# Fitting a nanobody to a TfoX/Sxy family protein

How does a binder cover a greasy patch without stranding the polar groups around it? That was the problem posed by this site on a TfoX/Sxy family protein from a Chloroflexota bacterium. Phenylalanines and methionines lay among lysines, arginines and exposed backbone, all competing for the same few binder loops.

Every structure and every verdict on binding here came from prediction, and none from measurement.

Target sequence: MPSQKIKAKSEKPKRAMPAFTKAPEEMVSLFERAMKDFPMAEMRKMFGYPAAFVNGNMFTGLFQEEMFLRLSDEDRAAIRKEYGTPLFEPMPGRPMRGYVLVPKYVRNSPKLLHMWLMKGMEYCKSLPAKVKRGRKSS

Starting nanobody: EVQLVESGGGLVQPGGSLRLSCAASGYTFSELVLGWYRQAPGKGREFVAAIDTSGGTLYADSVKGRFTISRDNSKNTVYLQMNSLRAEDTAVYYCAAAEPGDFEILYWGQGTQVTVSS

Residues were numbered sequentially along each chain, without an antibody scheme. At the start, binder V33, A50, A98 and L106 surrounded target F47, while binder V33, A50, D52 and L58 covered target F20. In the framework, binder Y37 hydrogen-bonded to the backbone of target K45 and F47. Each variant was made from the incumbent, the best design up to that point.

## L34→F and G35→W

With L34→F and G35→W in CDR1, predicted affinity decreased sharply. Both original residues had only grazed target F47, and the variant could not be placed reliably on the target. The large rings may have disrupted the nanobody's own packing or crowded its binding face. The starting design remained the incumbent.

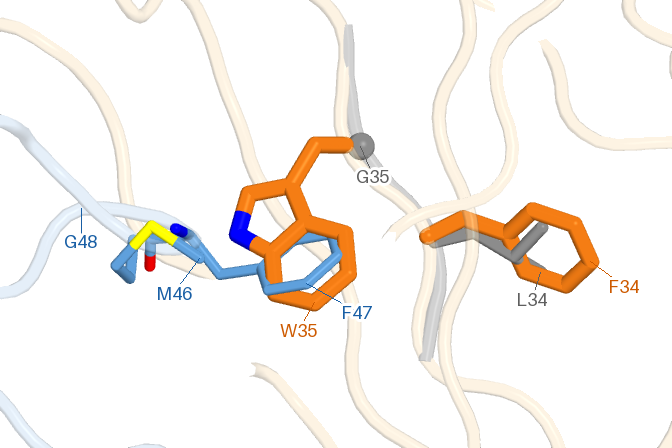
L34→F and G35→W are laid onto the earlier pose, with old side chains gray, new ones orange, and target M46, F47 and G48 blue. Only one of the repeated predictions is pictured each time, with dashes for its possible hydrogen bonds; the description keeps to bonds found in a majority of the models.

## D102→E

The CDR3 substitution D102→E was computed to be neutral and was not kept. Either acid made only glancing contact with target M96. Binder F103 gained packing against target M46, Y49 and F68, while binder E104 lost its salt bridge to target R70 and its hydrogen bonds to target Y99 and the M58 backbone. These changes may have offset each other.

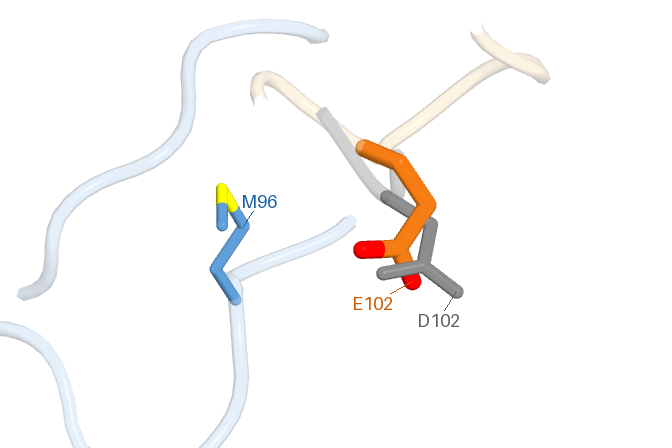
D102→E is shown beside target M96.

## A96→R

After A96→R, at the base of CDR3, the modelled interface deteriorated severely. Arginine, like alanine, scarcely reached target F47, so the contacts did not explain the loss. A long, charged side chain may have been hard to accommodate where a methyl group had sat. Alanine stayed.

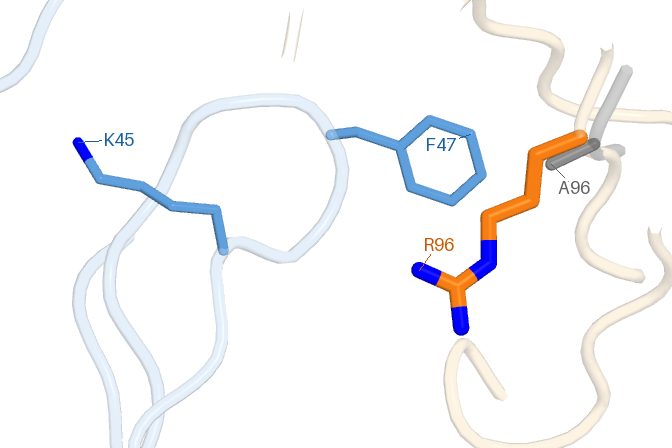
A96→R is shown with target K45 and F47.

## V33→T and I105→L

Pairing V33→T in CDR1 with I105→L in CDR3 left predicted affinity about the same. Threonine, similar in shape to valine, preserved the packing on target F20 and F47. Binder L105 rested against target G134, where isoleucine had lacked a consistent partner. Neither substitution was carried forward.

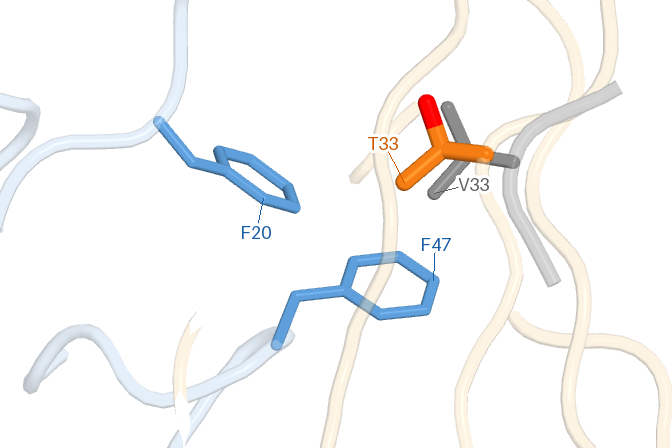
V33→T is shown with target F20 and F47.

## A50→S and E104→D

The combination of A50→S in CDR2 and E104→D in CDR3 was computed to be favorable, and this variant became the incumbent. Serine kept alanine's contacts with target F20 and F47 and added a hydrogen bond to the latter's backbone. The shorter acid at binder position 104 still met target M58 and Y99 and now touched M96, but gave up the M58 backbone hydrogen bond and the salt bridges to R70 and K130.

Elsewhere, binder F103 gained contact with target F47, and binder D52 lost its hydrogen bond to the target A19 backbone. A small hydroxyl satisfying backbone beside a hydrophobic patch was a plausible benefit, although neither substitution was tested alone.

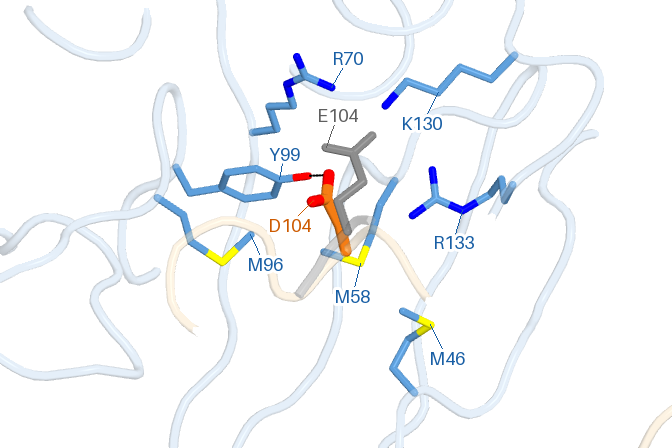
E104→D is shown among target residues including M58, R70, M96, Y99 and K130.

## V33→L and G101→Q

With V33→L in CDR1 and G101→Q in CDR3, predicted affinity increased, and both entered the incumbent. Leucine met the same target rings as valine, F20 and F47, perhaps filling the space more fully. Glutamine lay against target R94, which glycine had only brushed, and binder F103 picked up target F68. Either substitution, or both, could have produced the gain.

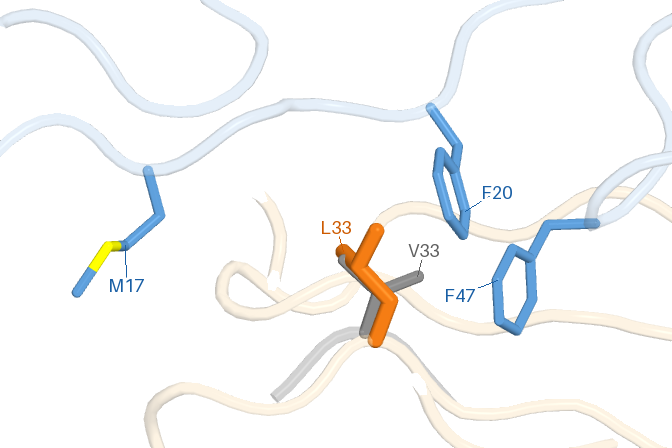
V33→L is shown with target M17, F20 and F47.

## F103→L and Y107→W

The CDR3 pair F103→L and Y107→W made little difference to predicted affinity and was dropped. Leucine held on to target F63 and M96 and added P90, but lost M46, F47 and F68. Tryptophan reached target R135, whereas the incumbent's tyrosine had no stable contact. A gain at the rim might have balanced a loss in the hydrophobic patch, or both changes might have mattered little.

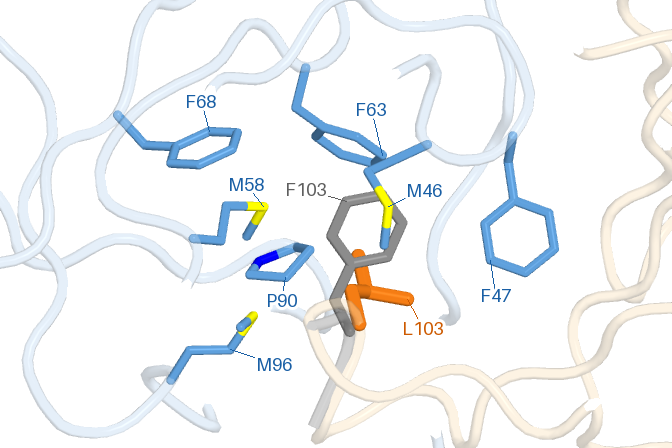
F103→L is shown among target M46, F47, M58, F63, F68, P90 and M96.

## A96→I

A96→I was computed to be unfavorable, so the incumbent stood. Isoleucine packed against target F47, which alanine had hardly touched, and binder D61 gained a salt bridge to target K22. Those additions did not account for the decline. Together with the arginine result, it suggested that the base of CDR3 had little room for larger side chains, whether charged or nonpolar.

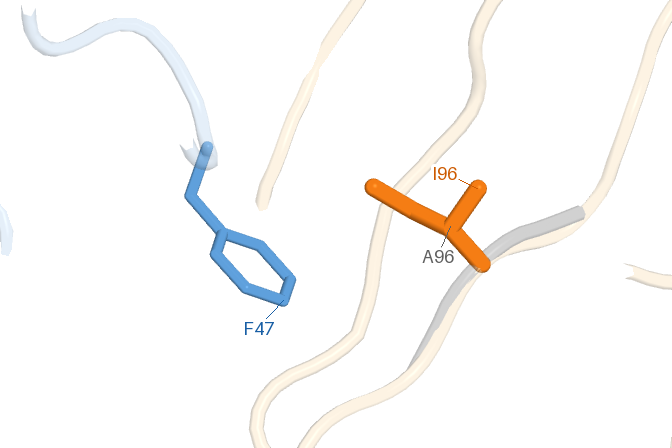
A96→I is shown beside target F47.

## G56→F

Following G56→F in CDR2, predicted affinity held roughly steady. The new ring lay on target A19 and F20, where glycine had only skimmed F20. The added packing may have been too peripheral to matter, or offset by the loss of glycine's backbone freedom. Glycine was retained.

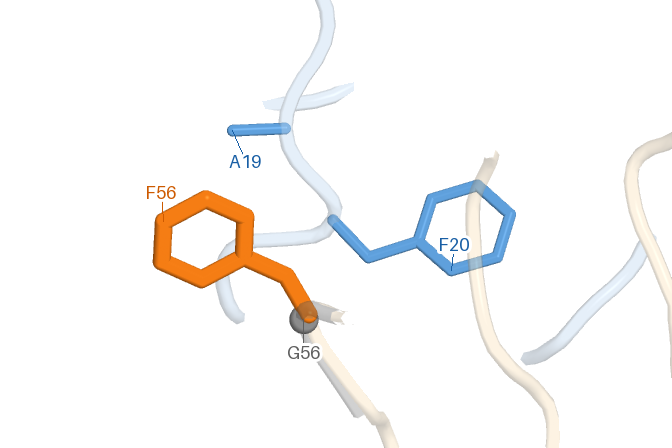
G56→F is shown with target A19 and F20.

## E31→D and S50→N

When E31→D in CDR1 accompanied S50→N in CDR2, the modelled interface deteriorated greatly, and the variant was discarded. No dependable binding arrangement emerged. In the incumbent, E31 had only marginal contact with target R94, whereas S50 sat against target F20 and F47 and bonded to the latter's backbone. Crowding by the larger asparagine therefore seemed the likelier cause, though the pairing left this unproven.

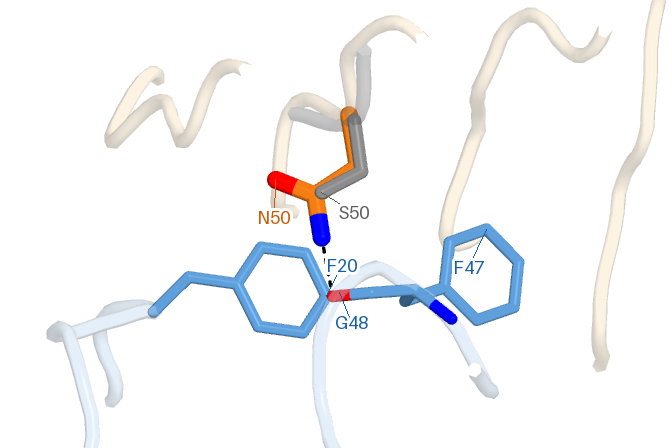
S50→N is shown with target F20, F47 and G48.

## T57→L

T57→L in CDR2 was computed to be essentially neutral and was not adopted. Both side chains remained at the fringe of target F20, so the extra hydrophobic surface apparently found little to cover. A salt bridge appeared between binder D61 and target K22 without evident benefit.

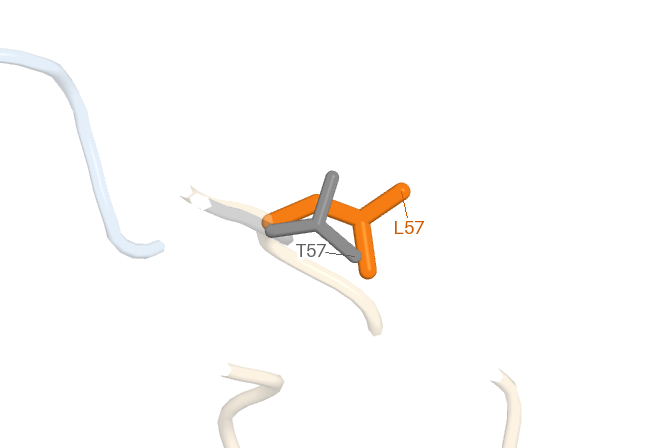
T57→L is shown with no target residue near enough to draw.

## D52→A

The CDR2 substitution D52→A left predicted affinity nearly unchanged. Alanine still touched target A19 and F20 but lost aspartate's hydrogen bond to the F20 backbone, and binder L58 lost contact with target T21. Binder T53 and S54 formed new hydrogen bonds to the backbone of target P18, possibly compensating. The incumbent kept D52.

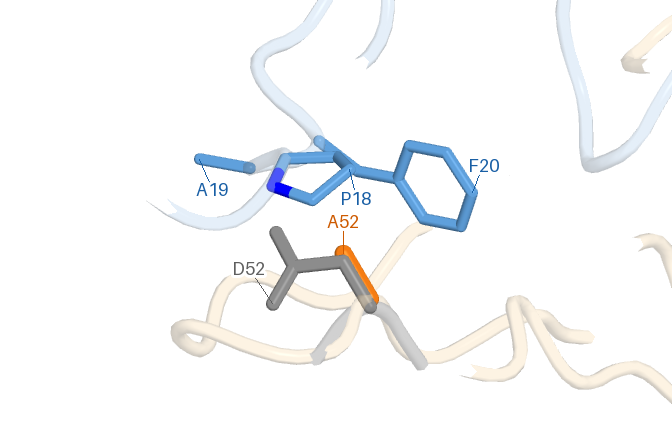
D52→A is shown with target P18, A19 and F20.

## L33→F

With L33→F in CDR1, the modelled interface improved, giving a new incumbent. Phenylalanine retained the contacts with target F20 and F47 and extended to target F63 and P90. Binder L58 also gained target G48, while binder D104 lost its hydrogen bond to target Y99.

Because this substitution came alone, the gain could be assigned to it. The broad ring probably suited the target's aromatic cluster by spanning surface that valine, threonine and leucine had not reached.

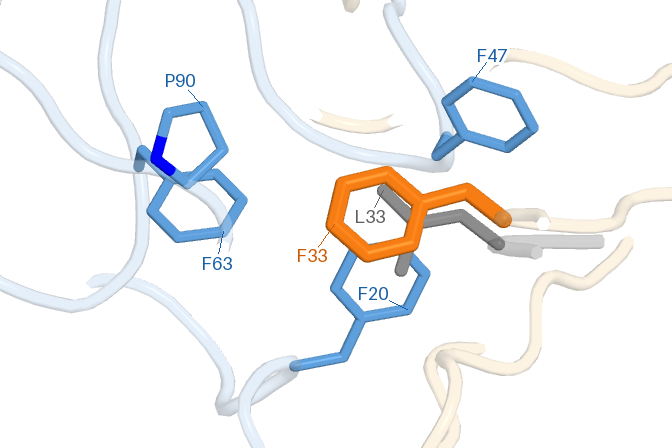
L33→F is shown among target F20, F47, F63 and P90.

## I51→P and G56→I

Together, I51→P and G56→I in CDR2 decreased predicted affinity, and neither was kept. Both positions lost their faint contact with target F20, and the nanobody shifted on the target. Binder Y27 and P100 now met target R94, and binder E31 met target M91, but binder T53, L58 and F103 lost target M91, T21 and F68, respectively. Proline, which restricts the backbone and lacks an amide hydrogen, may have distorted CDR2. Position 56 had earlier tolerated phenylalanine, but a cost from isoleucine could not be excluded.

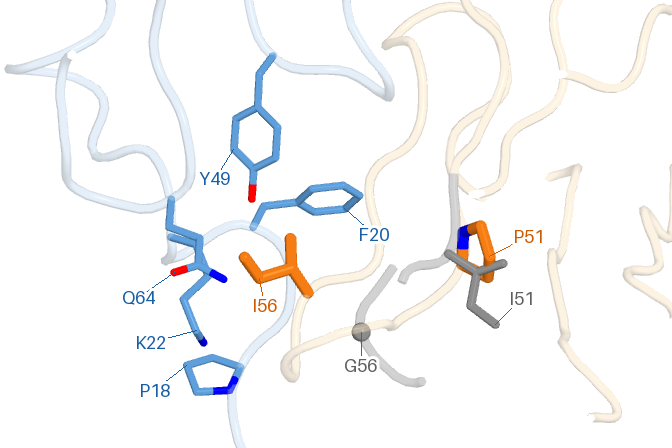
I51→P and G56→I are shown with target P18, F20, K22, Y49 and Q64.

## Y27→D and F103→L

For Y27→D in CDR1 with F103→L in CDR3, predicted affinity stayed about level, and the incumbent was unchanged. Aspartate lost tyrosine's slight contact with target R94. Leucine kept target F47, F63 and M96 while releasing M46 and F68. This second neutral result with L103 suggested that the position did not require an aromatic ring, although leucine was never tried alone.

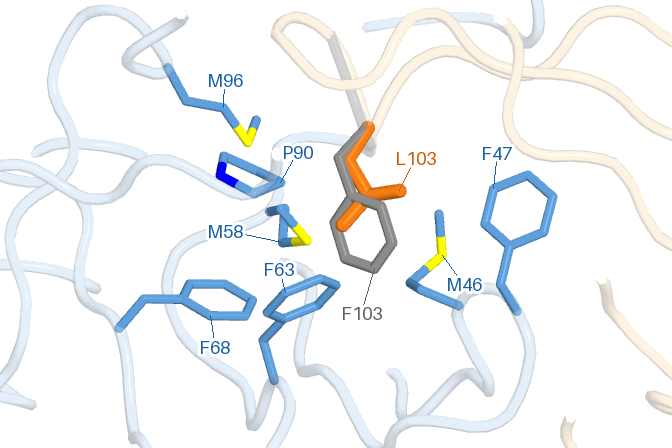
F103→L is shown with target M46, F47, M58, F63, F68, P90 and M96.

## V33→F, A50→S, G101→Q and E104→D together

The best design overall was the L33→F variant, which also carried A50→S, G101→Q and E104→D. Its predicted affinity had increased greatly over the start, and its interface was modelled with confidence.

Final nanobody: EVQLVESGGGLVQPGGSLRLSCAASGYTFSELFLGWYRQAPGKGREFVASIDTSGGTLYADSVKGRFTISRDNSKNTVYLQMNSLRAEDTAVYYCAAAEPQDFDILYWGQGTQVTVSS

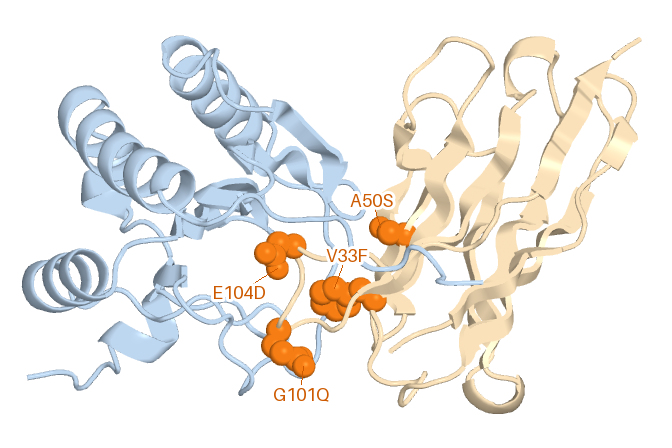
The final complex is shown with the target pale blue, the binder pale orange, and side chains differing from the start as orange spheres.

## What the target wanted

The predictions favored close hydrophobic packing around target F20 and F47. The clearest preference was for phenylalanine at binder position 33, which also reached target F63 and P90. Binder F47, L58, A98, F103 and L106 supplied further nonpolar surface, with leucine apparently tolerated at 103.

Around that core, binder Y37, S50 and D52 hydrogen-bonded to target backbone, although D52 was replaceable by alanine. Serine at 50 with aspartate at 104 was favored as a pair, and glutamine at 101 was supported only alongside a change at 33. At the basic rim, binder E31 and D104 ended in salt bridges with target R94 and K130.

The predictions disfavored enlarging binder A96, as well as the pairs that put large rings at 34 and 35, aspartate at 31 with asparagine at 50, or proline at 51 with isoleucine at 56. Variants adding peripheral contacts at 56, 105 or 107 brought no clear gain. Overall, the models favored added bulk where it reached into the aromatic cluster from position 33, and small side chains at 50 and 96.